A binder for this site on acetyl-CoA carboxytransferase from Pediococcus must cover a chemically mixed surface, where helices and nearby loops set hydrocarbon side chains beside charged and polar ones. Covering hydrocarbon releases ordered water, while covering a polar group costs energy unless the binder replaces its lost hydrogen bonds. All the structures and binding outcomes here are computed by a model, and none has been measured in the laboratory.

The target, possibly one domain of the enzyme, has the sequence: MGMVIILKNDLATKIKLVRSSDRVTAQRLIKSMFNDVIELHGDHINGDDHALFSGIGRLGKIPVTLFAVDRGQTVTERQDKNGGAVRASGYRKAIHGLKLAERFNRPVISFLNMPGADASVDSENEGQSKMIADMIAAMGAATVPNLVIIVGEGHSGGALAFANANRIIMLENALFSVAAPEAMAAILRNNDLKEVVPMTASKLLDIKLVDQVINEDQNLVKNLRVAIVEWLDDFSSVSEAKLVDQRYQKFIDVLNFWNEM

The starting binder, a nanobody of 121 residues, is: QVQLQESGGGVVGPGGSLRLACAFSGRTSGLVLMAWFRQTPGEERDFVAAIHWKGGPTSYGDFVEGRFTITRDNAKNTVNLQMNFLKPEDTADYYCAAYAISASGQLELYWGQGTQVTVSS

A model of the two together, with the target as the first chain:
Amino acid sequence: MGMVIILKNDLATKIKLVRSSDRVTAQRLIKSMFNDVIELHGDHINGDDHALFSGIGRLGKIPVTLFAVDRGQTVTERQDKNGGAVRASGYRKAIHGLKLAERFNRPVISFLNMPGADASVDSENEGQSKMIADMIAAMGAATVPNLVIIVGEGHSGGALAFANANRIIMLENALFSVAAPEAMAAILRNNDLKEVVPMTASKLLDIKLVDQVINEDQNLVKNLRVAIVEWLDDFSSVSEAKLVDQRYQKFIDVLNFWNEM
Amino acid sequence: QVQLQESGGGVVGPGGSLRLACAFSGRTSGLVLMAWFRQTPGEERDFVAAIHWKGGPTSYGDFVEGRFTITRDNAKNTVNLQMNFLKPEDTADYYCAAYAISASGQLELYWGQGTQVTVSS
């Protein structure tokens, strides 16, 4: 539901759409497409970052590892989820979940709606930049196929860590960039920058930084599920070395593009 | 702040070899990967090779055709590019680059000043 069709090409309007309480959530998409979903809380002494869901589920009969970031739809949810801004402990939880996915040979699917990684002083003191870099490395070296789906938005190196994947899918009105939240705010205030900085699904598809865009119509869940099955089929017989190579080459292309903007 | 300095460029005949080095200093927190690029006058920079900061996976541009090898030397804090079987078309300025994530999650790119490789016929 909502105003998806009206808002296709207006960046400021897409931002409002993907941040609204009416935005489709990763949680709802996961519930709609996967069975037997179980959240795996970090078994940790230093707390559990609720910004990052880590769990397992089944697509048909295929077991998968699932990561999800949602911003929260109520005040209480947003506080609990830190507005989708993942902390160092959240990336540590994701790295652990990825290692389990490799051990049990589960493909990895990430669903994102996040402003970027948490930029607070506390996160810096907990080694945030190192944890983001370690997650980028772990996703790139993963011995199982991985996929990222940008549901609402994905920004900063925090989102880039999940985008180090064999395939990148965006919902039609989603946004993807490496800009940190403060840089995003500056871009949104500057009409010249809005016109030249590609972050919309259609622009990123045109320049081949994103592999597929899913329309946000009544068939969204069905079409997204088909795209996920196609991704599994495309990579199910690919060797570990080739998975790593394909991902690494793709990631370098993404990095070079955004650094030249 | 990351500082990069290339060395090892020079003039060599076709079929020859050169070893480029990129020395890095400053903060290494958040480094993701190191890369080599090359550029001929009037052209865009071409990707040559990349290696993950912690070692492991490497990647090469198609034109490398198995002739170049990127390695990381932890003891010397360098990233090296061994170039074998050089061709005149390998003549270019070679640049080292480093990709890093800041504490705020921002992607940062650092460049060296370049080193000239000339393969003369």

Numbering runs sequentially along each chain, without an antibody scheme. Each mutant is made from, and compared with, the best design so far, initially this starting binder.

The first swap is leucine 33 to aspartate, in the binder's CDR1 loop, where the leucine rests against the target's Tyr248 and Ile252. Computed binding goes down sharply. The model finds no reliable placement for the mutant, probably because a carboxylate gives up its water poorly next to an aromatic ring and a hydrocarbon chain.

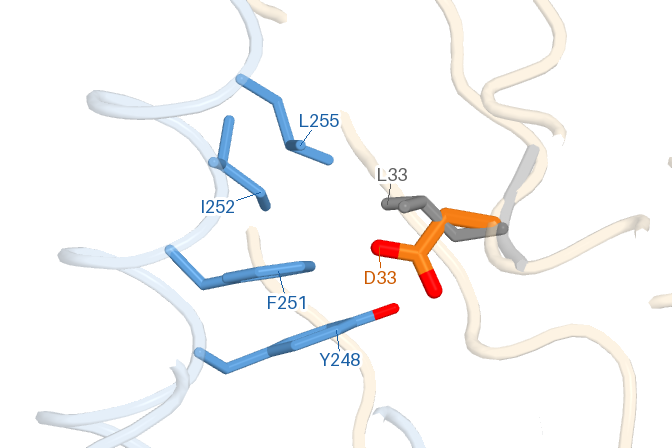
Leucine 33 to aspartate, overlaid on the earlier pose near Tyr248 and Ile252, with the old side chain gray, the new one orange and target residues blue. Each close-up shows one of several predicted models, with close polar atoms joined by dashes; the discussion ignores those that don't recur across predictions.

In CDR2, histidine 52 to leucine replaces a residue that touches the target's Ala137 and hydrogen-bonds to Tyr248 through its backbone. Computed binding is essentially unchanged, and the swap is not kept. Leucine preserves both interactions and also packs against Tyr248, so the polar atoms of the histidine ring seem dispensable.

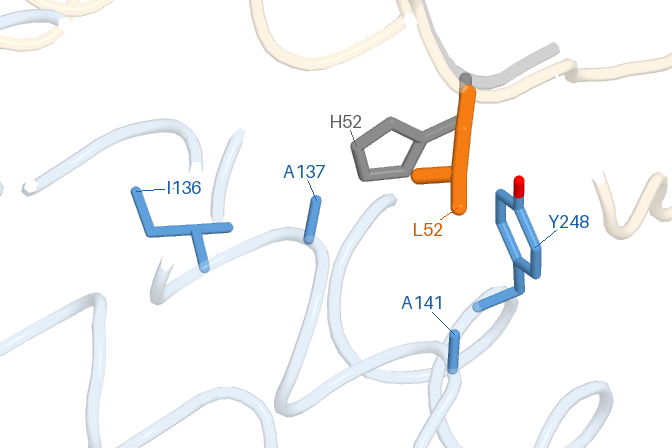
Histidine 52 to leucine, with the target's Ile136, Ala137, Ala141 and Tyr248.

Leucine 109 to glutamate alters a CDR3 residue lying against the target's Asn259. This mutant is expected to be a much weaker binder. It has no dependable pose to inspect, but a polar neighbour does not necessarily welcome a charge, and glutamate may lose more in hydration than it can recover there.

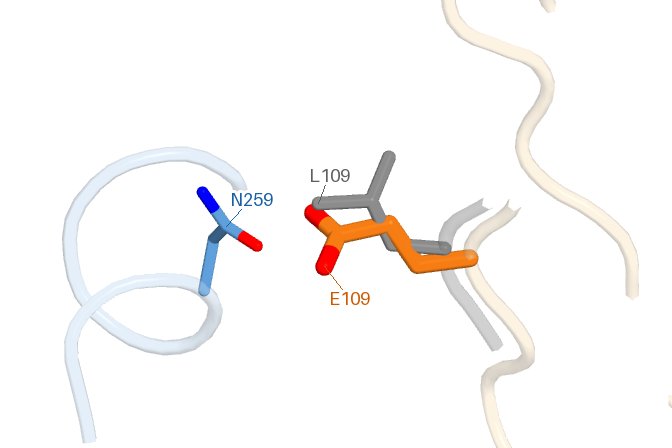
Leucine 109 to glutamate, beside the target's Asn259.

Serine 29 to threonine adds a methyl group to a CDR1 residue that only grazes the target's Ser129. Computed binding holds steady, and serine stays. Threonine makes the same glancing contact, as suits a similar small, polar side chain at the rim of an interface.

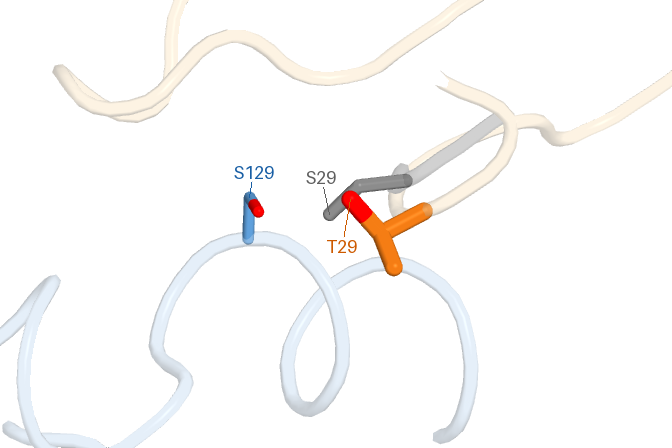
Serine 29 to threonine, near the target's Ser129.

The next mutant, serine 29 to leucine, puts a larger, nonpolar group at that same light contact with Ser129. Here computed binding falls steeply. The model cannot settle on a complex, and so faint an original contact does not explain the loss. A hydrophobic side chain may disturb the loop at this position.

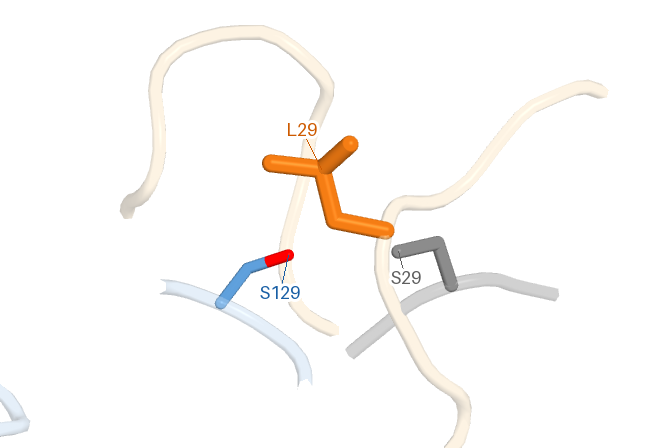
Serine 29 to leucine, overlaid on the earlier pose near the target's Ser129.

Leucine 107 to arginine changes a CDR3 side chain nestled among the target's Leu160, Val178 and Leu255. The prediction is for a far weaker binder. No convincing pose emerges, most likely because this hydrocarbon pocket offers nothing to compensate a buried guanidinium group.

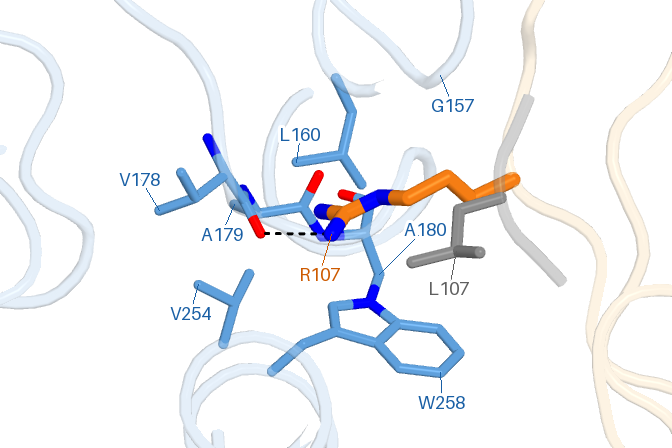
Leucine 107 to arginine, with target residues including Leu160, Val178 and Trp258.

Back in CDR1, leucine 31 to aspartate replaces a residue that just brushes the target's Ala133. Computed binding drops a long way. The mutant's placement is uncertain, and the lost contact seems too small to be the cause. The leucine may support its own loop, or the charge may be unwelcome so near the target's alanines.

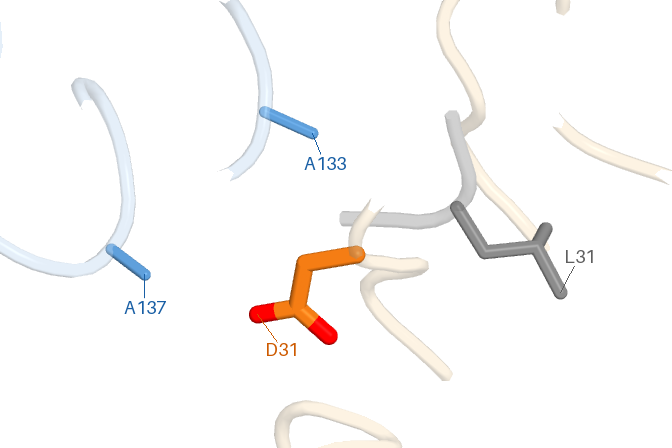
Leucine 31 to aspartate, overlaid on the earlier pose near the target's Ala133 and Ala137.

Leucine 107 to tryptophan sets a large aromatic group where the leucine meets the target's Leu160, Val178 and Leu255. Computed binding goes down, though less than with arginine. Tryptophan still reaches Leu160 and Leu255 but loses Val178, and elsewhere the binder's Glu44 comes near the like charge of the target's Glu260. The pocket appears to need the right shape as well as hydrophobicity.

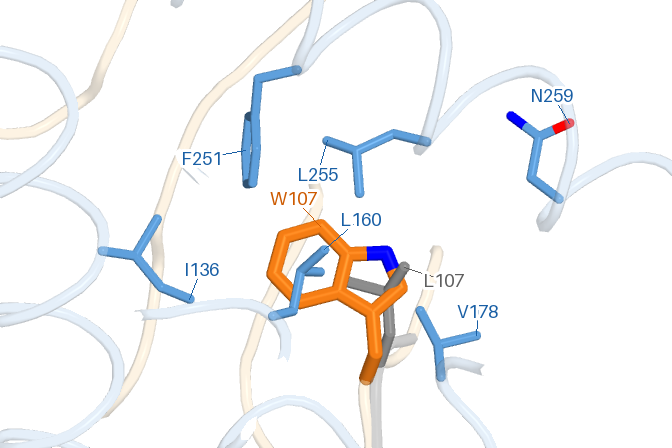
Leucine 107 to tryptophan, among target residues including Leu160, Val178 and Leu255.

Two CDR3 swaps now come together, alanine 103 to proline and glycine 105 to lysine. The alanine touches the target's Glu124, and the glycine forms a backbone-to-backbone hydrogen bond with the target's Gly157. The double mutant is expected to bind much more weakly. It yields no trustworthy pose. Proline restricts the backbone, while lysine adds bulk and removes glycine's flexibility, so either could distort the loop.

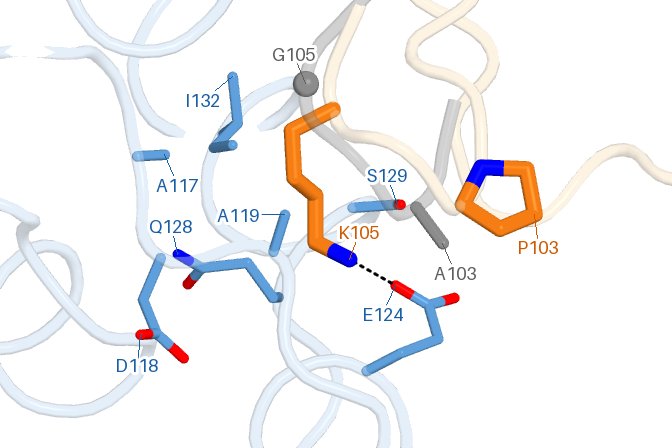
Alanine 103 to proline and glycine 105 to lysine, with target residues including Ala119, Glu124 and Ile132.

Histidine 52 to phenylalanine returns to the CDR2 residue that touches the target's Ala137 and bonds through its backbone to Tyr248. Computed binding goes up, and this mutant becomes the best design so far. Phenylalanine retains those interactions and adds packing against Tyr248. Leucine gained the same contact without benefit, which suggests that the broad, flat, nonpolar ring fills the space better.

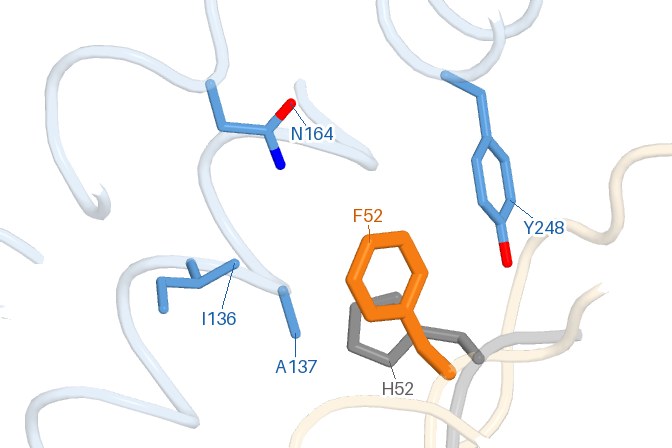
Histidine 52 to phenylalanine, with the target's Ile136, Ala137, Asn164 and Tyr248.

With Phe52 in place, the next swap is lysine 54 to leucine, also in CDR2. The lysine forms a salt bridge with the target's Asp134 but sits close to the positive charge of its Lys130. The mutant is expected to be a stronger binder, and Leu54 is carried forward. Leucine packs against Asp134, with both the attraction and the repulsion gone. Exposed salt bridges are often worth little, and this one probably did not repay the cost of a nearby like charge.

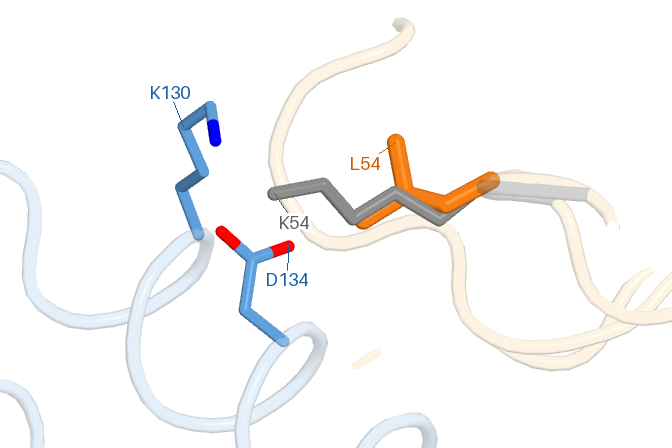
Lysine 54 to leucine, beside the target's Lys130 and Asp134.

Leucine 54 to phenylalanine and alanine 103 to leucine together enlarge the residues lying against the target's Asp134 and Glu124, respectively. Computed binding goes down heavily. Leu103 still contacts Glu124, but Phe54 hardly reaches Asp134, and the binder's Ala50 and Ile51 lose backbone hydrogen bonds to the target's Tyr248. Extra bulk may shift the binder, although the pair does not reveal which swap is responsible.

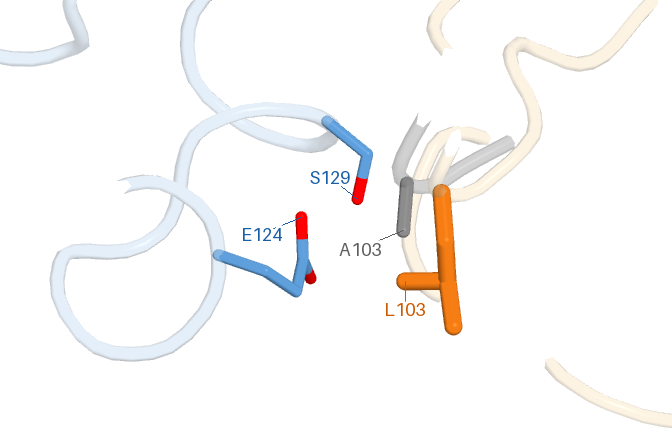
Alanine 103 to leucine, near the target's Glu124 and Ser129.

Serine 104 to isoleucine changes a CDR3 residue that skims the target's Ala117, Ala119, Ala180 and Pro181. Computed binding stays about level, so serine is retained. Isoleucine packs against Ala119, but one firmer contact seems to be worth no more than the light ones it replaces.

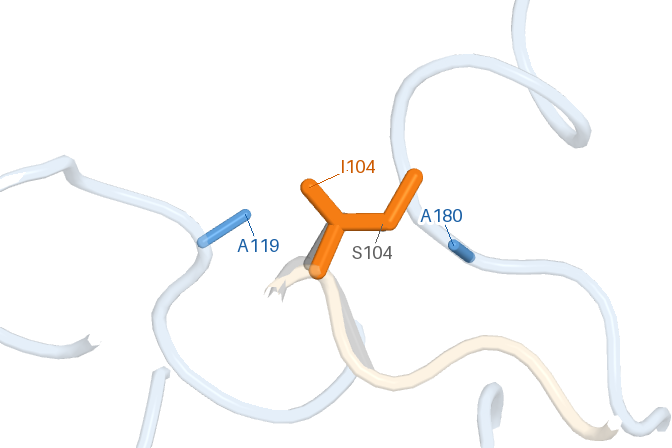
Serine 104 to isoleucine, with the target's Ala119 and Ala180.

Further along CDR3, glutamine 106 to isoleucine removes a side chain that lies against the target's Ala180 and hydrogen-bonds to its backbone. A much weaker binder is predicted. Isoleucine makes only a faint contact with the target's Ser156, and the binder's Leu107 slips away from Val178. The glutamine probably anchors this stretch of loop with a bond that a hydrocarbon side chain cannot supply.

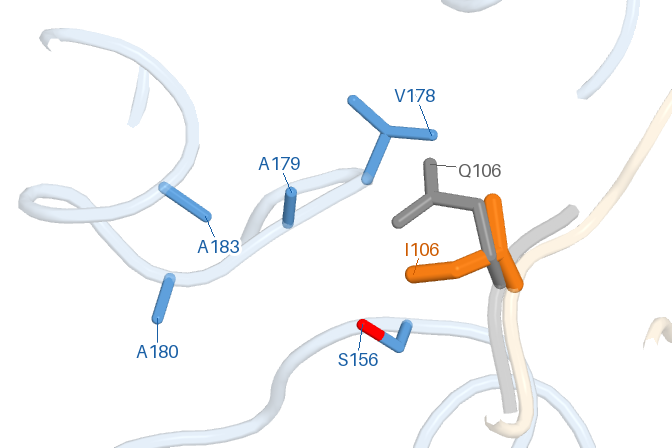
Glutamine 106 to isoleucine, with target residues including Ser156, Val178 and Ala180.

Serine 29 to asparagine is paired with alanine 100 to tyrosine. The serine grazes the target's Ser129, while the alanine, in CDR3, has no lasting contact with the target. Computed binding goes up, and both swaps are kept. Asn29 lightly touches Ser129 and Lys130, and Tyr100 still makes no consistent contact. Elsewhere, the binder's Phe52 gains the target's Gly140, and its framework Phe37 moves from Asn256 to Ile252. Ala50 and Ile51 again lose their bonds to Tyr248, so those bonds appear dispensable. The gain may come from a small reseating of the binder, but neither swap can be credited alone.

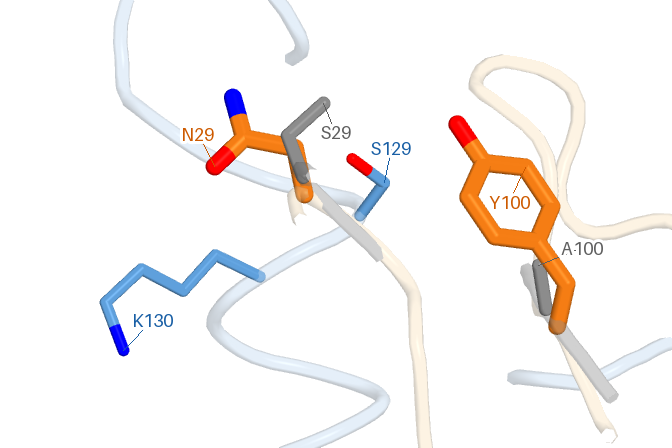
Serine 29 to asparagine and alanine 100 to tyrosine, with the target's Ser129 and Lys130.

This mutant is the best overall, differing from the start by Asn29, Phe52, Leu54 and Tyr100. It is expected to be a much stronger binder than the starting nanobody, and its interface is modelled with confidence.

Its sequence is: QVQLQESGGGVVGPGGSLRLACAFSGRTNGLVLMAWFRQTPGEERDFVAAIFWLGGPTSYGDFVEGRFTITRDNAKNTVNLQMNFLKPEDTADYYCAAYYISASGQLELYWGQGTQVTVSS

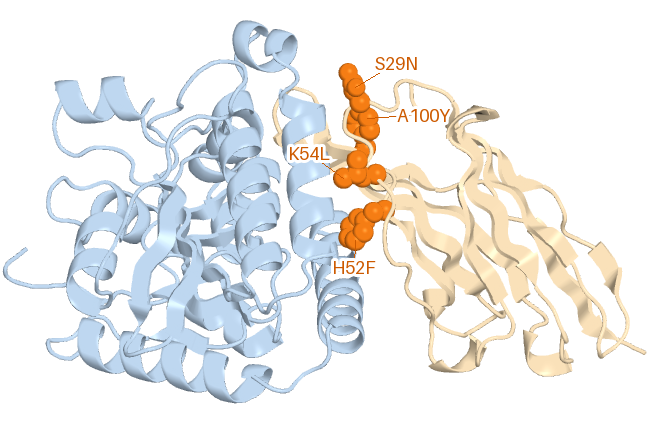
The final complex, with the target pale blue, the binder pale orange and the side chains that differ from the start as orange spheres.

For this target, the predictions favor well-fitted nonpolar side chains against the helices. In CDR2, they favor phenylalanine at 52, against the target's Ala137, Gly140 and Tyr248, and leucine at 54, against Asp134 and Ala137. In CDR3, leucine is preferred at 107, beside the target's Leu255, and at 109, beside Asn259. The binder's Val32 and Ile101 cover the target's Ile136, and its Phe37 and Phe47 cover Ile252, although these residues were never varied.

Hydrogen bonds complete the modelled interface. Glutamine is favored at 106 for its bond to the target's Ala180 backbone. The binder's Gly105 also bonds to the target's Gly157, its Tyr99 to Asn256, and its Ser59 to Asp245 and Gln249. At the rim, position 29 appears to suit a small polar residue.

The predictions weigh against charges in place of the binder's leucines 31, 33, 107 and 109, against tryptophan at 107, and against leucine at 29. They also favor leaving Ala103 and Gly105 small, though the evidence for that comes only from paired swaps.